Ranking antibody variants against an AraC effector-binding domain

The target is an AraC effector-binding domain-containing protein from Bacilli.

Target sequence: MKLYEIDSVRTNNFSKDVGEKIGQLWSQVMSQVQNDDTVIYGIYHDYENDYHGDYTLTIASEQKTVKRLLDIPSQKYELFPVDTTSEIGVIEAWQKVWSLEEESKIERTYQYDFEKYDLDGTVTLYIGIQ

Starting antibody Fv, with each chain numbered sequentially: VH: EVQLVQSGAEVKKPGSSVKVSCKASGGSFSDDLISWVRQAPGQGLEWMGVISPIYGFTNYAQKFQGRVTITADESTSTAYMELSSLRSEDTAVYYCARSGTGSLVLDSWGQGTLVTVSS VL: NFMLTQPHSVSESPGKTVTISCTRSSGNIGNYYVQWYQQRPGSAPTTVIYENNKRPSGVPDRFSGSIDSSSNSASLTISGLKTEDEADYYCQSYDIYLGHRVFGGGTKLTVL

The two are predicted to dock like this:
Amino acid sequence: MKLYEIDSVRTNNFSKDVGEKIGQLWSQVMSQVQNDDTVIYGIYHDYENDYHGDYTLTIASEQKTVKRLLDIPSQKYELFPVDTTSEIGVIEAWQKVWSLEEESKIERTYQYDFEKYDLDGTVTLYIGIQ
Amino acid sequence: EVQLVQSGAEVKKPGSSVKVSCKASGGSFSDDLISWVRQAPGQGLEWMGVISPIYGFTNYAQKFQGRVTITADESTSTAYMELSSLRSEDTAVYYCARSGTGSLVLDSWGQGTLVTVSS
Amino acid sequence: NFMLTQPHSVSESPGKTVTISCTRSSGNIGNYYVQWYQQRPGSAPTTVIYENNKRPSGVPDRFSGSIDSSSNSASLTISGLKTEDEADYYCQSYDIYLGHRVFGGGTKLTVL
């Protein structure tokens, strides 16, 4: 899958500044994106280990930019819908993923995972699985 | 019914910090989202940020990133908003407001706390 | 990263109907719920419309909300205006990417 990178950040879920870093990333990206006619992806990759360690979050779009091409290799995904009627729907979806992983009900690859923000307002979490 | 009672008005010098409290009663504090919204005199509502006690996360409006800290104490059902490096333009009424799990509605509001920043 | 634009003020006579607009600058307004809040002088805001067109218990049915996708706007309509409706009104929507609430600039309703 080929996407156009807009910006990225390196962080982890347990640092005190993770919210600031991710919020700044999205704010900078949204200042560069023209309108709502492109699909946006929040891509988690280059994991140090698992969800407890460092990772890179890259924001990318299907709209061609002057920025670099990101080529996500094919893999198997488990899909988790995000409740867009919940202010914390994205966080709730991730909590469900982590719960299933801790219960050994999914086996994650930790290669690429992404949030897909579609044109119709739907948001879906794609989790790489073995 | 959830009720939100805020701490009293404060007068602050430029460059100082303020910490406003918001005590919740009637409901499950840990499951609620507590937002902070301010209103400068004669101006509109401005969203500052939110805390989720159950998931242990905060989210701040970009304008306040680096100056605002929102915390919660589950044992006292109290949320706090601290704003540092105060300036005269931070003079405002500061509200806390609550939304429940699975809802976007701010369905309960505190009475507001006037913070005046003067030299 | 979007704005919600409201008229600064509107006025109308008791018994008449007023409509307050709320235009979203980017992103499809129909994809994210809109809330409307009423604020009387010296008071905290209260909800009059949630999820585009729903009323909380206790809000009169003369308050209604709607969405117009072609103009990318939401509207609050108040029929049978009463002097007690004189207040400031704010629309509010959601930035799904940042997880932020965004308020419109507010509209002062005067009932003459």

All structures and outcomes here are computed predictions, with no experiment behind them.

The first mutant is heavy L33V, in CDR-H1, where the leucine rests against target E87 and I88. Predicted affinity rises, and this mutant becomes the incumbent, the design on which further swaps are made. Valine keeps the I88 contact, while heavy S35 gains a hydrogen bond to target E87, light R101 packs against that glutamate, and heavy S52 meets target I88. The shorter side chain probably lets its neighbours settle around this target loop.

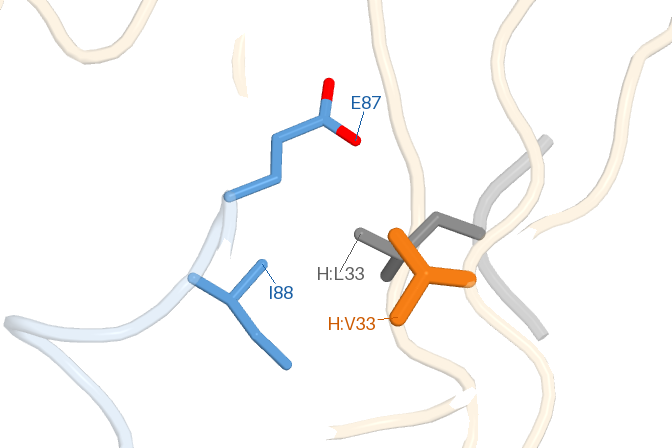
Heavy L33V beside target E87 and I88, with the old side chain gray, the new one orange and target residues blue. Here and below, any dashes link polar atoms that lie close in one sampled model; the text counts only contacts that most of the models share.

Light Y97N replaces a CDR-L3 tyrosine that lies against target W26, M30, I40 and Y117. The swap is predicted to be severely damaging, and the incumbent stays. No reliable binding pose emerges. Asparagine is presumably too small and polar to cover this largely hydrophobic patch.

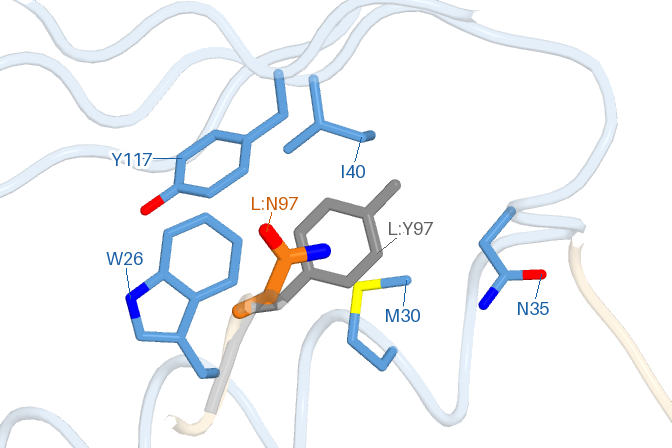
Light Y97N, laid onto the incumbent's pose, with target W26, M30, I40 and Y117.

Next door, light L98T changes a leucine that touches G23 and W26 on a target helix. This mutant is predicted to bind worse and is set aside. Threonine holds W26 but loses G23, and light R101 no longer packs against target E87. The shorter, more polar side chain seems to cover the helix less well.

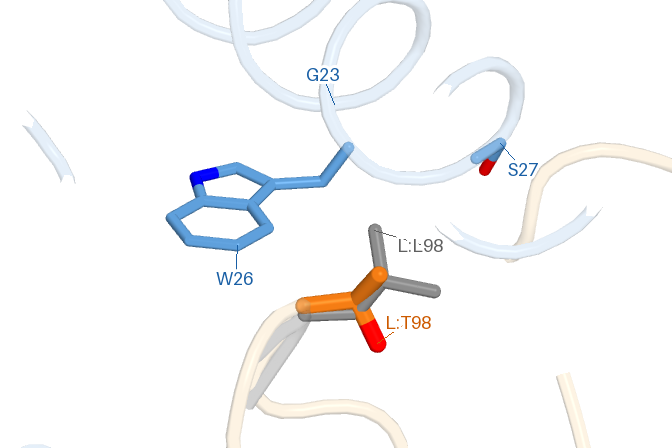
Light L98T near target G23, W26 and S27.

Heavy V50R/G102E alters a CDR-H2 valine in contact with target E87 and a CDR-H3 glycine that grazes target D83, T85 and S86. The pair is predicted to be tolerated, with no clear gain, so it is not kept. Arginine forms a salt bridge with target E87, hydrogen-bonds to its backbone and reaches I88, while the new glutamate only brushes T85. Heavy I54 gains contacts along a target helix, but heavy Y55 loses packing and heavy S35 its hydrogen bond, so gains and losses may cancel.

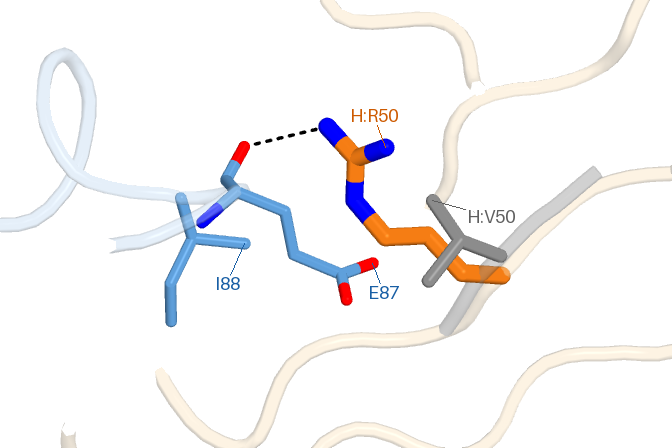
Heavy V50R with target E87 and I88.

The next mutant is heavy V50R/light Y32R. The valine again starts against target E87, while the CDR-L1 tyrosine has no consistent partner. The combination is superior by the score, and both swaps join the incumbent. Heavy R50 makes the salt bridge to target E87 and touches I88, and light R32 hydrogen-bonds to the backbone of target G121. Light S26, N28 and N31 add hydrogen bonds to target N35 and D36, although heavy S35, Y55 and F57 give up contacts. Positive charge plausibly suits these acidic loops, but neither swap is tested alone.

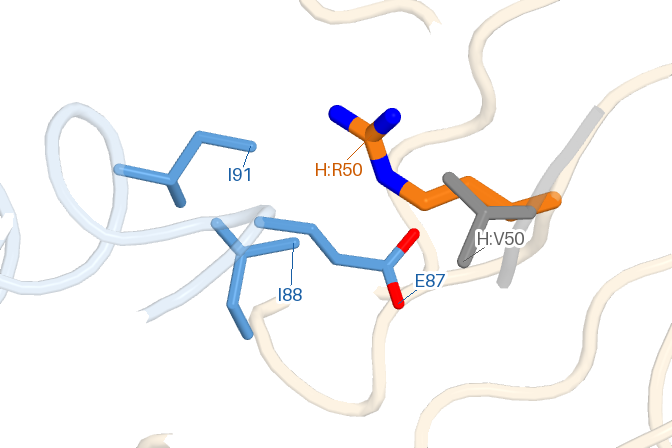
Heavy V50R alongside target E87, I88 and I91.

In CDR-H3, heavy S99Y/G102L replaces a serine hydrogen-bonded to target E87 and the glycine that skims target D83, T85, S86 and E92. Predicted affinity falls sharply, and both swaps are dropped. Tyrosine still bonds to E87, but leucine finds no stable contact, and light N31 and Y94 lose their hydrogen bonds to the target backbone. The added bulk may push the antibody out of position, though either swap could be responsible.

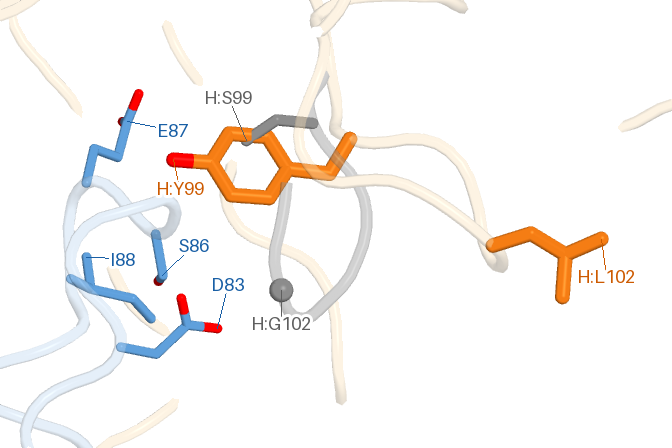
Heavy S99Y/G102L with target D83, S86, E87 and I88.

Light L98M returns to the leucine that now sits against target W26 and S27. The mutant is inferior to the incumbent by the score, so leucine remains. Methionine touches only S27, and the hydrogen bonds from light S26 to target N35 and from light N31 to target D36 disappear. Taken with the threonine result, this suggests that leucine's shape matters as well as its hydrophobicity.

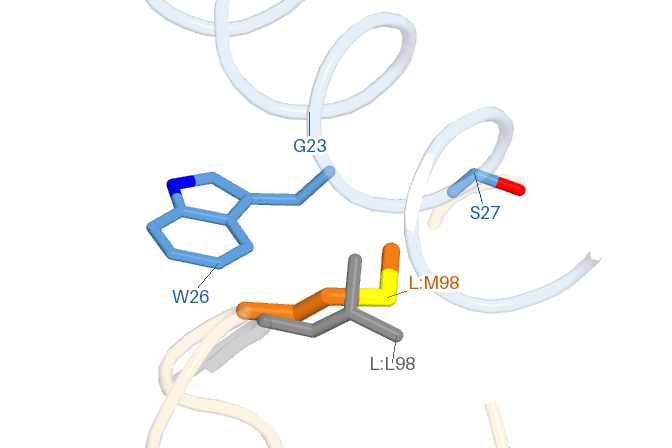
Light L98M beside target G23, W26 and S27.

Heavy V33L/G102H restores leucine where valine touches target E87 and I88, and puts histidine at the glycine lying loosely near target D83. Predicted affinity is essentially unchanged, and the incumbent holds. Leucine keeps the valine's partners, histidine hydrogen-bonds to D83, and heavy T101 engages target S86 and I88, while heavy R50 loses I88. The new CDR-H3 contacts might offset a cost from leucine, but the two effects cannot be separated.

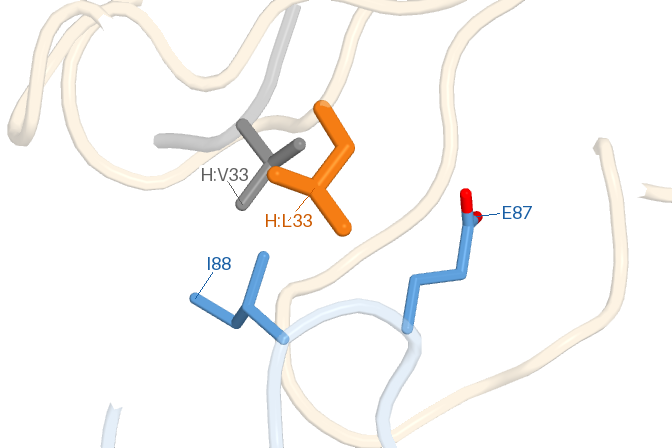
Heavy V33L next to target E87 and I88.

Heavy F57D/light Y97W changes two aromatics: a CDR-H2 phenylalanine touching target N13 and I91, and the tyrosine on the patch around target W26. The mutant is predicted to bind about as well as the incumbent and is not carried forward. Tryptophan covers the same patch and extends to target V33, Q34 and N35. Aspartate makes only glancing contact with target I88 and I91, and heavy R50 loses its salt bridge. The larger ring may compensate for an acid placed near an already acidic surface.

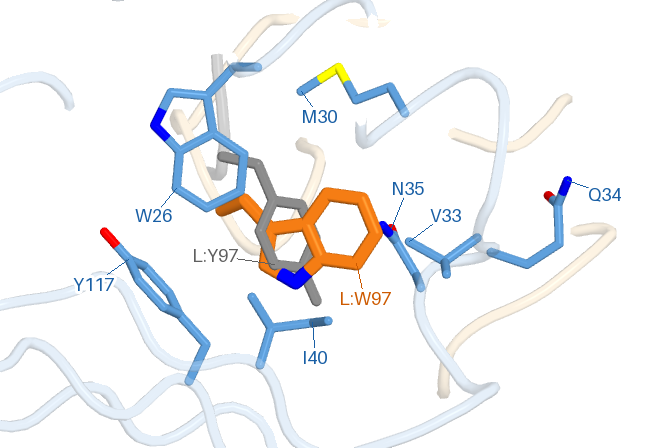
Light Y97W among target W26, M30, V33, Q34, N35, I40 and Y117.

Heavy V33I adds a carbon to the valine lying against target E87 and I88. This swap is predicted to be tolerated without benefit, so valine stays. Isoleucine touches the same residues, and heavy R50 again loses I88. The site appears to accept either beta-branched hydrophobic side chain, with the extra volume perhaps just displacing a neighbour.

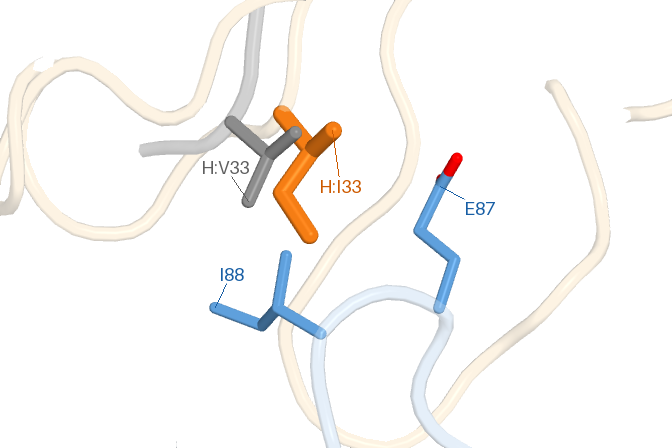
Heavy V33I with target E87 and I88.

Heavy S35R/S52I enlarges two serines, one in CDR-H1 at the fringe of target E87 and one in CDR-H2 just reaching target I88. Predicted affinity falls, and the pair is discarded. Heavy R35 forms a salt bridge with E87 and isoleucine meets target I91, but heavy R50 loses its own bridge and packing with E87. The two arginines probably compete for one carboxylate, although the isoleucine may share the blame.

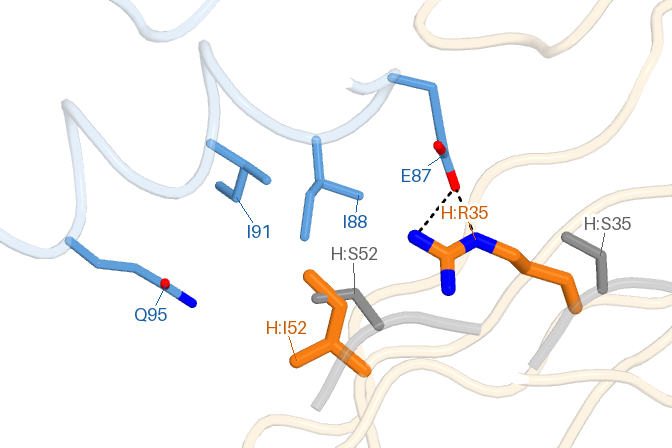
Heavy S35R/S52I near target E87, I88, I91 and Q95.

Light Y94F removes the hydroxyl from a CDR-L3 tyrosine that leans on target E87 and hydrogen-bonds to its backbone. The swap is predicted to be advantageous and enters the incumbent. Phenylalanine keeps the packing and gives up the hydrogen bond, so the contacts do not explain the gain. Possibly the hydroxyl costs more to bury than its bond repays.

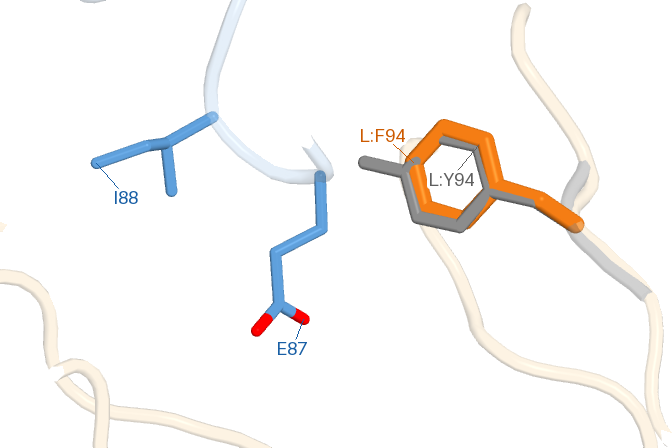
Light Y94F beside target E87 and I88.

Light Y97S replaces the tyrosine that now contacts target W26, M30, N35, I40 and Y117 and hydrogen-bonds to D36. The mutant is predicted to bind far worse and is rejected. As with asparagine, the antibody cannot be placed with confidence, which supports the inference that this patch needs a large aromatic ring.

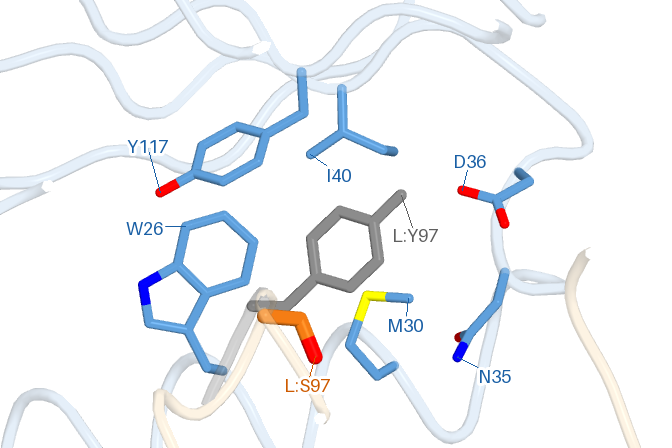
Light Y97S, laid onto the incumbent's pose, with target W26, M30, D36, I40 and Y117.

Heavy V33E/light I96A changes the valine against target E87 and I88 and a CDR-L3 isoleucine against target Y117. By the score it is far inferior, leaving the incumbent in place. There is no dependable pose from which to read contacts. Glutamate could be repelled by E87 and alanine could leave a gap at Y117, but their shares are unknown.

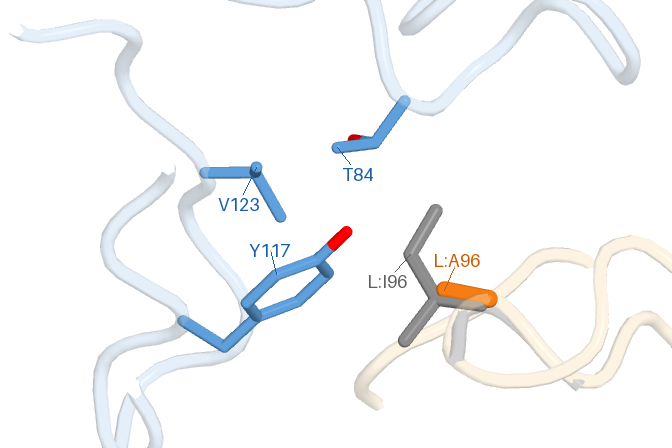
Light I96A, laid onto the incumbent's pose, with target T84, Y117 and V123.

The best design overall carries heavy L33V/V50R and light Y32R/Y94F. It is predicted to bind far better than the start, with a confidently modelled interface.

Its sequence: VH: EVQLVQSGAEVKKPGSSVKVSCKASGGSFSDDVISWVRQAPGQGLEWMGRISPIYGFTNYAQKFQGRVTITADESTSTAYMELSSLRSEDTAVYYCARSGTGSLVLDSWGQGTLVTVSS VL: NFMLTQPHSVSESPGKTVTISCTRSSGNIGNRYVQWYQQRPGSAPTTVIYENNKRPSGVPDRFSGSIDSSSNSASLTISGLKTEDEADYYCQSFDIYLGHRVFGGGTKLTVL

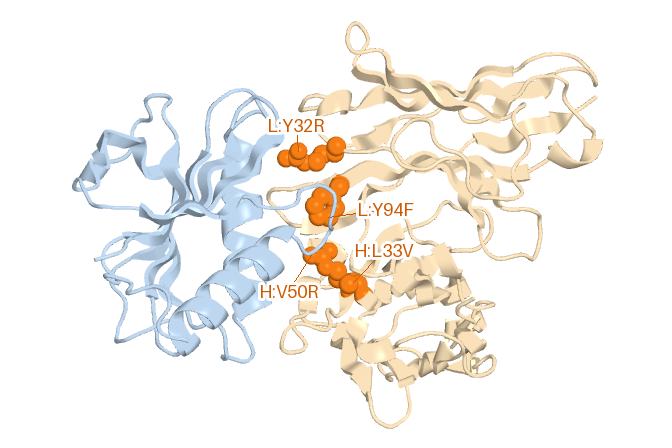
The final complex, with the target pale blue, the antibody pale orange and side chains that differ from the start as orange spheres.

The predictions favor a binder that surrounds target E87 and I88 with a compact hydrophobic residue at heavy 33, an arginine at heavy 50 and a phenylalanine at light 94, while the small heavy S99 and G102 supply hydrogen bonds. On the patch formed by target W26, M30, I40 and Y117, they favor a large aromatic at light 97, flanked by isoleucine at 96 and leucine at 98. Polar CDR-L1 residues, including light R32, complete the modelled interface with hydrogen bonds to target N35, D36, L119 and G121.

The predictions weigh against small polar residues at light 97 and against threonine or methionine at light 98. On the less certain evidence of paired swaps, they also disfavor an acid at heavy 33 with a trimmed light 96, bulk at both heavy 99 and 102, and another arginine at heavy 35 with an enlarged heavy 52.